# Shaping a minibinder against ribosomal protein uL1

The site posed a mixed chemical problem: a nonpolar patch of methionine, proline and glycine lay beside long, positively charged arginines and lysines, and a single binder face had to accommodate both. The target was large ribosomal subunit protein uL1 from Streptococcus equi subsp. zooepidemicus, and the binder was an 83-residue minibinder. All structures and binding effects described here were computed, not measured.

Target sequence: MAKKSKQMRAALEKVDSTKAYSVEEAVTLAKETNFAKFDASVEVAYNLNIDVRKADQQIRGAMVLPNGTGKTQRVLVFARGAKAEEAKAAGADFVGEDDLVAKINGGWLDFDVVIATPDMMAIVGRLGRVLGPRNLMPNPKTGTVTMDVAKAVEESKGGKITYRADKAGNVQAIIGKVSFDADKLVENFKAFHEVMVKAKPATAKGTYMTNVSITTTQGVGIKVDPSSF

Starting binder: EDDYEYRLIEVDVNNPEEVDNLPPGEFDVYAVDEDGEIVEHDEYNFEDLSREEVRKALRKVVEEFKAKIKPSDKLHIQFQRRR

Folding the sequences together gives this model.
């Protein structure tokens, strides 16, 4: 009893832990039970019945949320020449080459997204041990290794999220901020849910989505009925 | 952290010896043309293979790409291993 805050206890009383709520109810309840004093992120979680060790059951990708994430993304681009100018014009926060490598190796990590042209990957690869664990290494699958740096910057600023199933088959994603109108969060959640449905591996057997939930930063977890989308 | 390993190599499709040194893990294999565009890309999870099985599988992947790409295209392999 003494370990839970008054705010957490009050929030938990509003949520029936045995009930799976409709997507609309769950979003509304997540906003109502949020007690953080800042504009908390809204996160969704999927427990998927897949074997990620099998090549045909991998789940990894990216999408642009219809209403954005509400986050101000700091976008770093490795590019040279005309592509560097293109990235700057598209609104990249940092653009460079070896100078950025030196800063990052010195402990500077004040960015949220890393994009690179393929020719820059030779020097970006040297950062694998720094960027890899933070899920910041550019990759063709997520659209962060590309010649079209303007599009990549615009998407990242416009609400692109990336997702990947962990070893247990779990996927988490940010779908917005608690300050978003509920209908915007519902639209984002439904869009991501559609992506998760379409990502189902053909070889996966049994019930694919074993749990779907929504929460806010520091908030309570709320079960969502997968059939309510 | 100590459990994360990343490598990026450029592979000569006619002399692909360097792939023999890659351990089990996750791979992204992609080809880049003279203009810098990605023209072919596949991903592979070989975490559950032995080193010898990975070596054979990657050699086969390189041969498959060699058949699909131009001699002027460059083949890259990203390798990563995580827990």
């Amino acid at each position: 009893m003494a370990k839970k805050s008054k705010q957490m206890r009050a929030a938990l009383e509003k949520v029936d832990s045995t009930k799976a709520y409709s997507v609309e109810e769950a979003v509304t309840l997540a906003k109502e039970t949020n007690f953080a004093k800042f504009d908390a992120s809204v996160e969704v979680a999927y427990n998927l019945n897949i074997d990620v060790r099998k090549a045909d059951q991998q789940i990894r990708g990216a999408m642009v949320l219809p209403n954005g994430t509400g986050k101000t993304q700091r976008v770093l681009v490795f590019a040279r020449g005309a592509k560097a100018e293109e990235a700057k014009a598209a609104g990249a926060d940092f653009v460079g080459e070896d100078d950025l490598v030196a800063k990052i190796n010195g402990g500077w990590l004040d960015f949220d997204v890393v994009i690179a042209t393929p020719d820059m990957m030779a020097i970006v690869g040297r950062l694998g041990r720094v960027l890899g664990p933070r899920n910041l290494m550019p990759n063709p699958k997520t659209g962060t290794v590309t010649m079209d740096v303007a599009k990549a910057v615009e998407e990242s600023k416009g609400g692109k999220i990336t997702y990947r199933a962990d070893k247990a088959g779990n996927v988490q994603a940010i779908i917005g901020k608690v300050s978003f109108d509920a209908d915007k969060l519902v639209e984002n959640f439904k869009a991501f849910h559609e992506v998760m449905v379409k990502a189902k591996p053909a070889t996966a057997k049994g019930t694919y989505m074993t749990n779907v939930s929504i929460t806010t930063t520091q908030g309570v977890g709320i079960k969502v009925d997968p059939s309510s989308f | 952290e100590d459990d994360y390993e990343y490598r990026l190599i450029e592979v000569d499709v006619n002399n692909p010896e360097e792939v023999d040194n890659l351990p089990p893990g996750e791979f992204d294999v992609y080809a880049v043309d003279e203009d810098g565009e990605i023209v072919e890309h596949d991903e592979y999870n070989f975490e559950d293979l032995s080193r010898e099985e990975v070596r054979k599988a990657l050699r086969k992947v390189v041969e498959e790409f060699k058949a699909k790409i131009k001699p002027s295209d460059k083949l890259h392999i990203q390798f990563q291993r995580r827990r």

The binder approached the target with its β-strands and nearby loops. Each mutant was made from, and compared with, the best design up to that point, called the parent.

1. N45W replaced binder Asn45, on strand 3, which only grazed target Val52, Arg53 and Gln58. The predicted effect on binding was neutral, and the parent was retained. Tryptophan packed against target Gln58, but binder His41 lost its contact with target Lys141, so gain and loss may have cancelled.

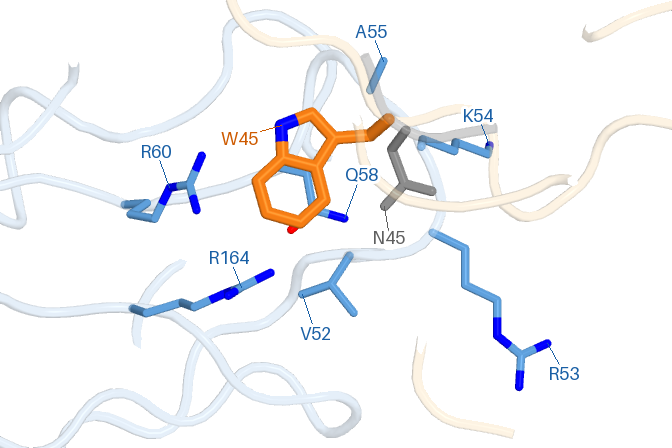
N45W, with the old side chain in gray, the new one in orange, and target residues including Val52, Arg53 and Gln58 in blue. The close-ups each come from a single predicted structure, whose polar contacts are dashed; the text follows the consensus of the predictions, so the two can differ.

2. L8F changed binder Leu8, on strand 1, which rested against target Met121. Given this substitution, binding was expected to be greatly improved, and the mutant became the parent. Phenylalanine covered both Met121 and Ala122 of the target, and binder Tyr30, Glu43 and His76 gained contacts with target Val145, Lys141 and Pro118, respectively. The broader ring probably fitted this nonpolar helical surface more fully and helped seat the other strands.

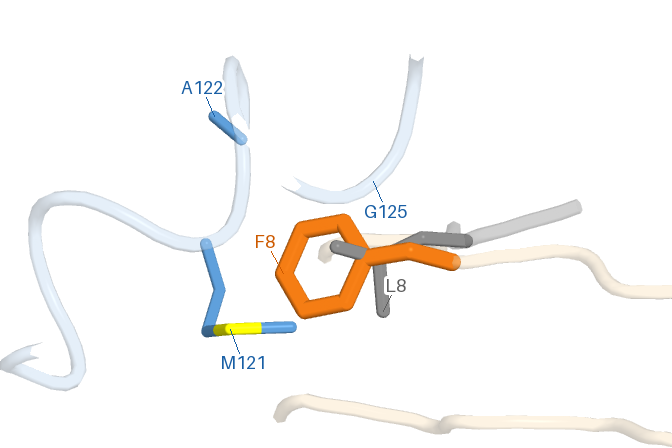
L8F beside target Met121, Ala122 and Gly125.

3. E37H altered binder Glu37, a loop residue lying against target Met147. In this mutant the modelled interaction was preserved, and the parent stayed. Histidine touched the same methionine, while binder Ile38 lost contact with target Pro118. The packing at this position apparently did not need a negative charge.

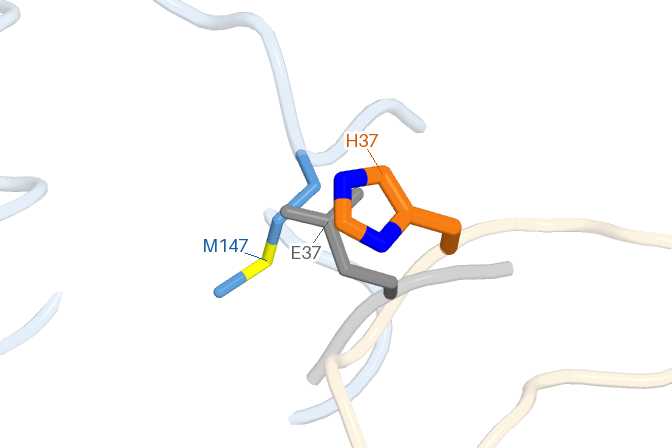
E37H beside target Met147.

4. R82Y replaced binder Arg82, a loop residue that brushed target Lys167. Carrying it, the binder was predicted to be about as strong as the parent, which was kept. Tyrosine made a hydrogen bond to target Arg164, but binder Tyr30 lost contact with target Val145. A new hydrogen bond must compete with water, which may explain the lack of benefit.

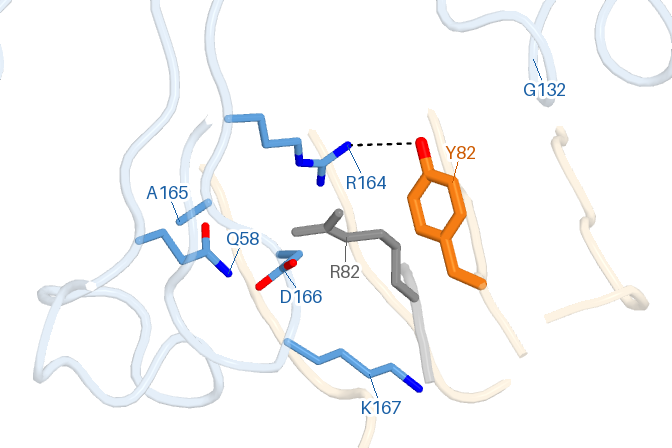
R82Y with target Arg164, Ala165, Asp166 and Lys167.

5. Y6R changed binder Tyr6, on strand 1, which lay across target Gly125, Gly128 and Met137. The computed verdict was strongly unfavorable, and the mutant was discarded. Arginine touched target Met137 and hydrogen-bonded to Asn135 and the Gly132 backbone, but brought its charge near target Arg164. Binder Tyr4 also left target Gly132 and Pro133. Glycines leave a flat helix surface that suits a ring, and the new bonds probably could not repay the lost packing and added repulsion.

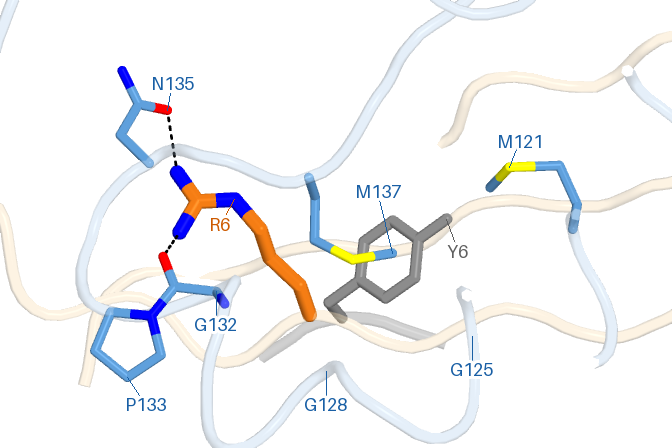
Y6R with target Gly125, Gly128, Gly132, Asn135 and Met137.

6. F8V replaced binder Phe8, which spanned target Met121 and Ala122. The predicted effect on binding was strongly negative, so phenylalanine stayed. Valine reached only Met121. Both valine and leucine thus fell well short of phenylalanine, suggesting that this position needed reach and a broad face as well as hydrophobicity.

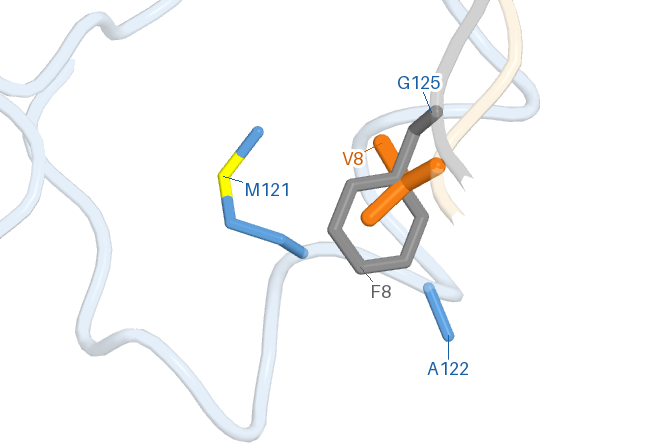
F8V beside target Met121, Ala122 and Gly125.

7. Y4F removed the hydroxyl from binder Tyr4, a loop residue resting on target Gly132 and Pro133. Binding was expected to be essentially unaltered, and the parent was retained. Phenylalanine kept both contacts, so the ring probably supplied what mattered here.

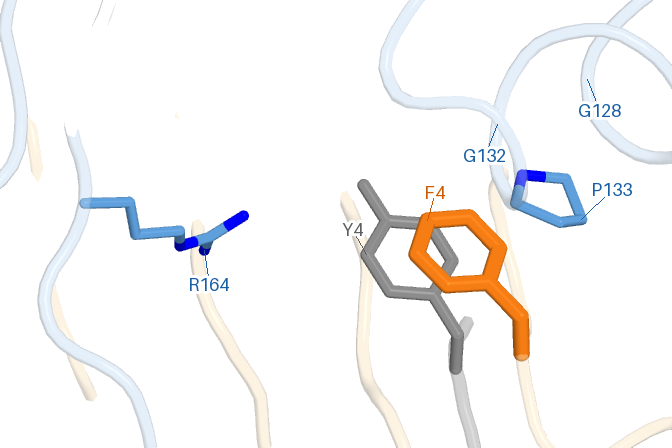
Y4F with target Gly128, Gly132, Pro133 and Arg164.

8. H41Q changed binder His41, on strand 3, which leaned on target Pro140 and Lys141. The modelled interaction was preserved, and the substitution was not adopted. Glutamine only skimmed those residues, and binder Asp28 lost its hydrogen bond to target Asn139. These contacts seemed to contribute little overall.

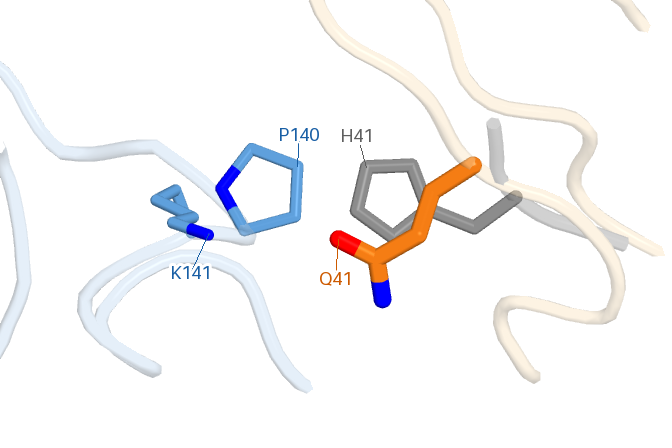
H41Q beside target Pro140 and Lys141.

9. Y30F removed the hydroxyl from binder Tyr30, on strand 2, which contacted target Pro140 and Val145. The mutant was predicted to be a weaker binder and was set aside. The ring kept both contacts, and binder Gln78 gained a hydrogen bond to target Asn139. However, binder Ile38 and His76 left target Pro118, and binder Glu43 stopped packing against target Lys141. The hydroxyl may have helped position the surrounding interface.

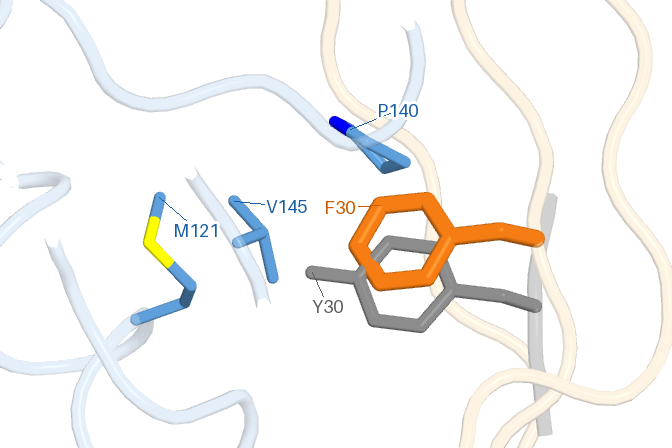
Y30F with target Met121, Pro140 and Val145.

10. D35N removed the charge of binder Asp35, a loop residue in marginal contact with target Met147. The computed verdict was neutral, and the parent stayed. Asparagine was equally peripheral, probably too far out for the charge to matter.

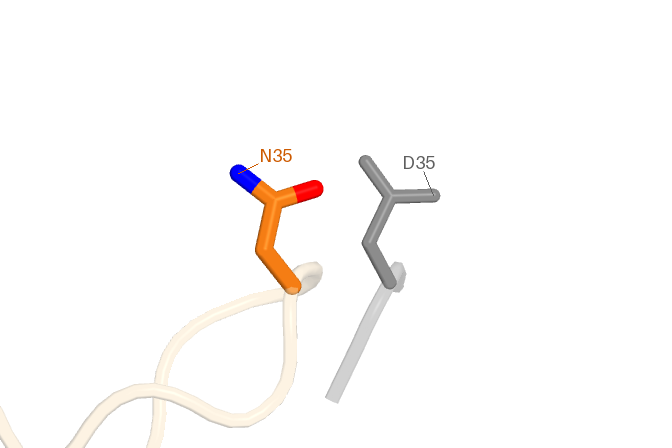
D35N, with no target residue close enough to be drawn.

11. E43Y replaced binder Glu43, on strand 3, which lay against target Lys141 and formed a salt bridge with it. The predicted effect on binding was positive, and this mutant, also carrying L8F, became the parent. Tyrosine packed against target Ala55, Gln58 and Arg60, while binder Asn45 gained packing and a hydrogen bond at the backbone of target Arg53. Engaging this region apparently outweighed losing the salt bridge and some packing on target Val145 and Pro118.

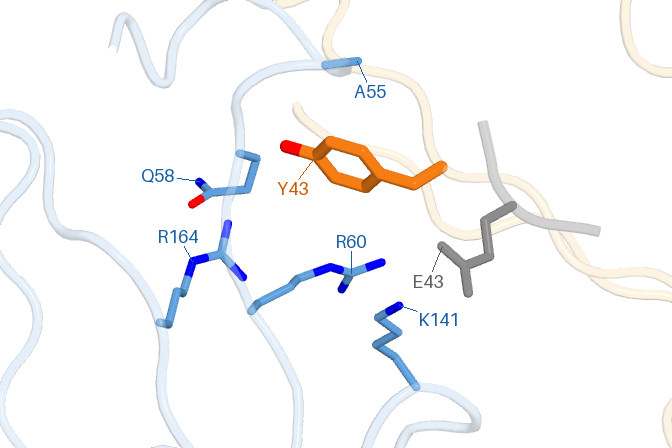
E43Y with target Ala55, Gln58, Arg60 and Lys141.

12. D42G removed the side chain of binder Asp42, on strand 3, which had no lasting contact with the target. Binding was expected to be diminished, and the parent was kept. Glycine made no steady contact either. Packing on target Val145 and Pro118 returned, but binder Tyr43 lost target Ala55 and binder Asn45 lost target Arg53. Glycine's flexible backbone may have loosened the strand carrying both binder residues.

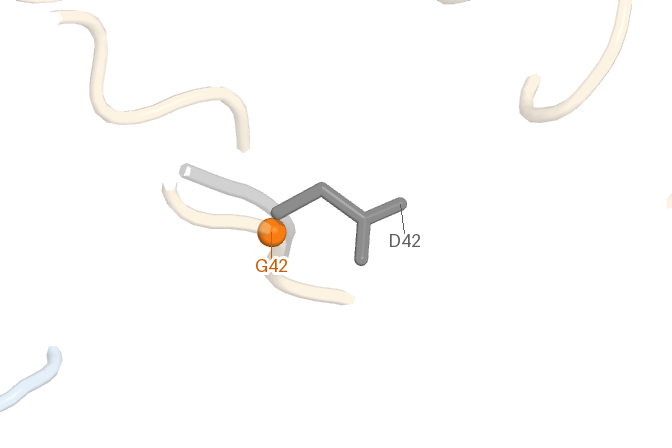
D42G, with no target residue near enough to appear.

13. H76R changed binder His76, on strand 4, which sat against target Pro118. The modelled interaction was greatly weakened, and the mutant was dropped. Arginine exchanged that packing for a hydrogen bond to the proline's backbone. Binder Glu26 gained a salt bridge with target Arg60, but binder Tyr43 and Asn45 lost contacts with the target loop spanning Val52 to Ala55. The long, charged side chain may have shifted how the binder sat.

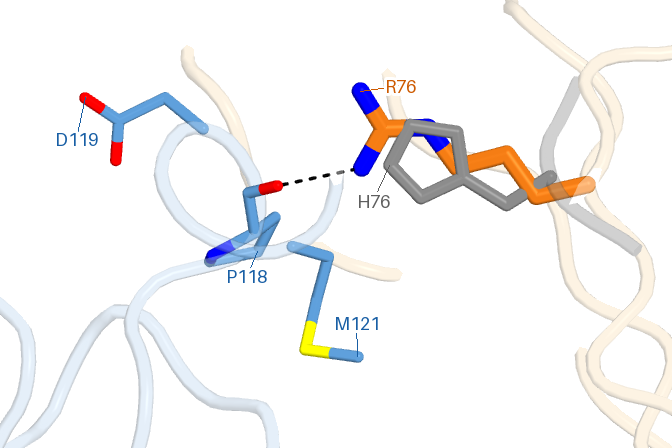
H76R with target Pro118, Asp119 and Met121.

14. Y43R replaced binder Tyr43, which covered target Ala55, Gln58 and Arg60. Carrying it, the binder was predicted to be weaker than the parent, so tyrosine remained. Arginine still touched target Arg60, but placed positive charge beside both that residue and target Arg164. Binder Asn45 also lost its hydrogen bond to target Arg53. Repulsion and reduced packing were the likely causes.

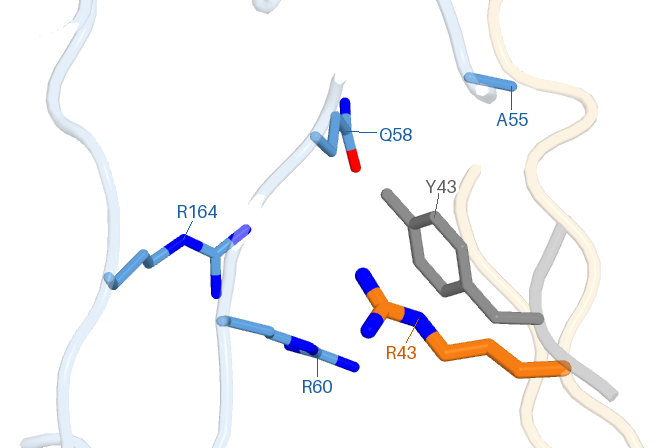
Y43R with target Ala55, Gln58, Arg60 and Arg164.

15. Q78F changed binder Gln78, on strand 4, which hydrogen-bonded to the backbone of target Pro138. The computed verdict was strongly unfavorable, and glutamine was kept. Phenylalanine contacted target Met121 and Met137 but could not make that bond, and binder Tyr4 and Tyr6 lost target Pro133 and Gly125, respectively. Even among methionines, a bulky ring probably cost more than it offered by leaving a backbone group unpaired and displacing neighbors.

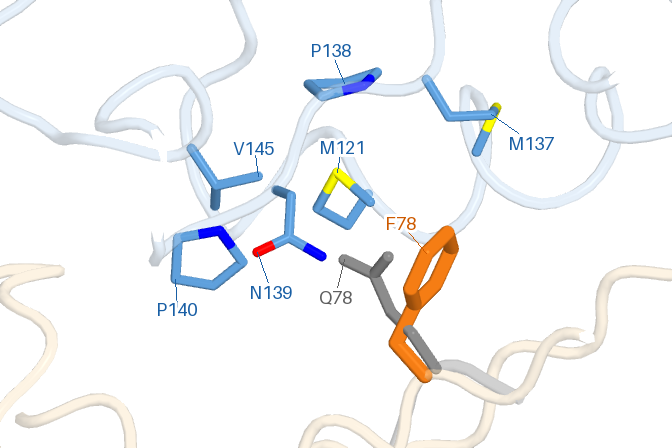
Q78F with target Met121, Met137, Pro138 and Asn139.

16. Y30L replaced binder Tyr30, which in this parent rested on target Pro140. The predicted effect on binding was strongly negative, and the parent stayed. Leucine still touched the proline, but binder Ile38 moved from target Pro140 to Pro118, and binder Gln78 lost its bond to target Pro138. Together with Y30F, this suggested that both ring and hydroxyl helped organize nearby contacts.

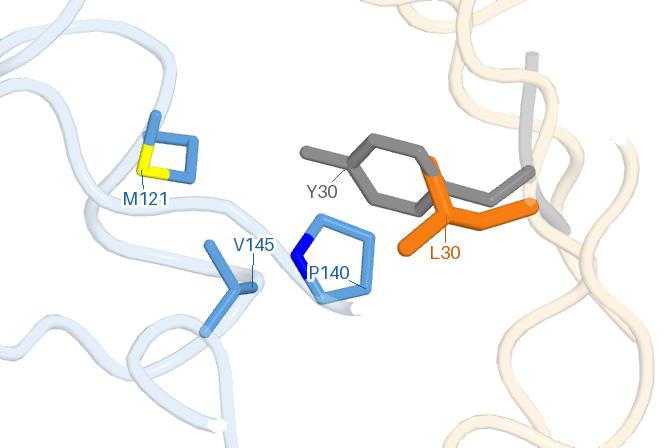
Y30L with target Met121, Pro140 and Val145.

17. Q80E altered binder Gln80, on strand 4, which only just reached target Arg164. Binding was expected to be improved, and the mutant became the parent. Glutamate formed a salt bridge with that arginine. Binder Glu47 also paired with target Lys167, and binder Arg82 packed against target Arg164 and hydrogen-bonded to the backbone of target Ala165. Since glutamine and glutamate are similar in shape, charge complementarity was the likely cause.

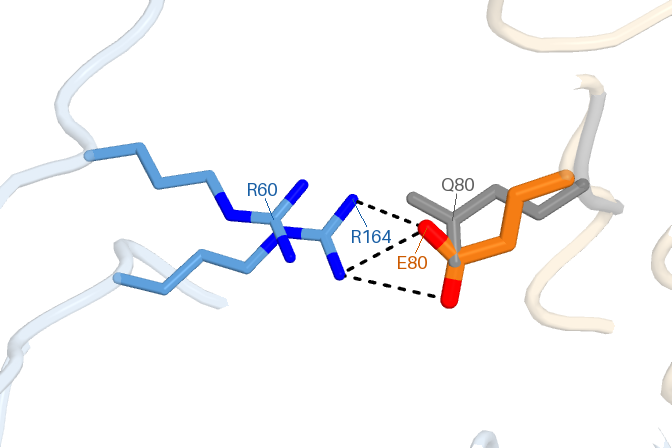
Q80E beside target Arg60 and Arg164.

18. H76I replaced binder His76, still lying against target Pro118. The modelled interaction was greatly weakened, and histidine was retained. Isoleucine made no lasting contact with the target. Although binder Asp48 gained packing on target Arg53, binder Asn45 lost its hold there and binder Tyr43 left target Ala55. As with H76R, losing histidine's flat ring against the proline seemed to unsettle distant contacts.

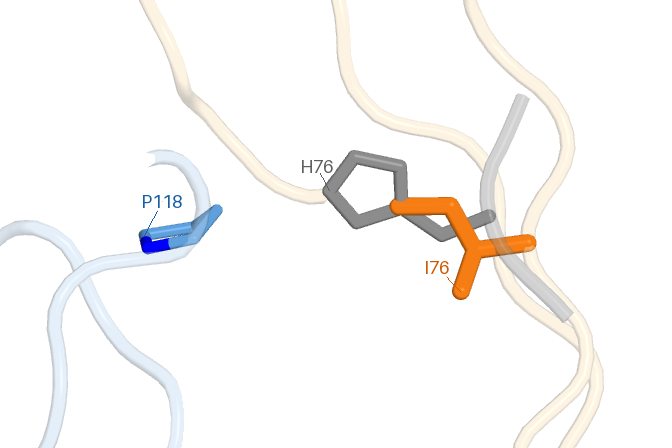
H76I beside target Pro118.

The best design overall was mutant 17, which carried L8F, E43Y and Q80E. It was predicted to bind far better than the starting binder, and its interface was modelled with confidence.

Final binder: EDDYEYRFIEVDVNNPEEVDNLPPGEFDVYAVDEDGEIVEHDYYNFEDLSREEVRKALRKVVEEFKAKIKPSDKLHIQFERRR

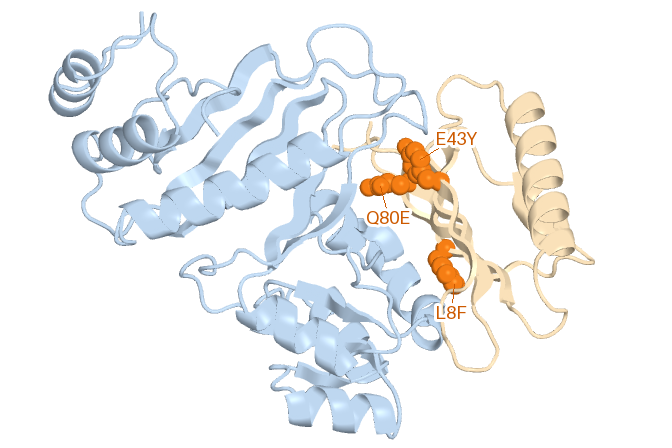
The whole final complex, with the target in pale blue, the binder in pale orange, and the side chains changed by L8F, E43Y and Q80E as orange spheres.

For this target, the predictions favored aromatic side chains on the binder's strands: Phe8 on target Met121 and Ala122, Tyr6 over target Gly125, Gly128 and Met137, Tyr30 on target Pro140 and Val145, Tyr43 against target Ala55 and Gln58, and His76 on target Pro118. They favored polar residues where a specific partner was available, with binder Gln78 bonding to the backbone of target Pro138 and binder Glu80 pairing with target Arg164. Binder positions 4, 35, 37, 41, 45 and 82 each tolerated the one alternative tried, without clear benefit.

The predictions argued against arginine at binder positions 6 and 43, close to the target's own arginines, and against smaller aliphatic residues at binder positions 8 and 30. Elsewhere in the binder, they disfavored removing the Tyr30 hydroxyl, putting glycine into the strand at 42, exchanging His76 for arginine or isoleucine, and trading the Gln78 hydrogen bond for nonpolar bulk.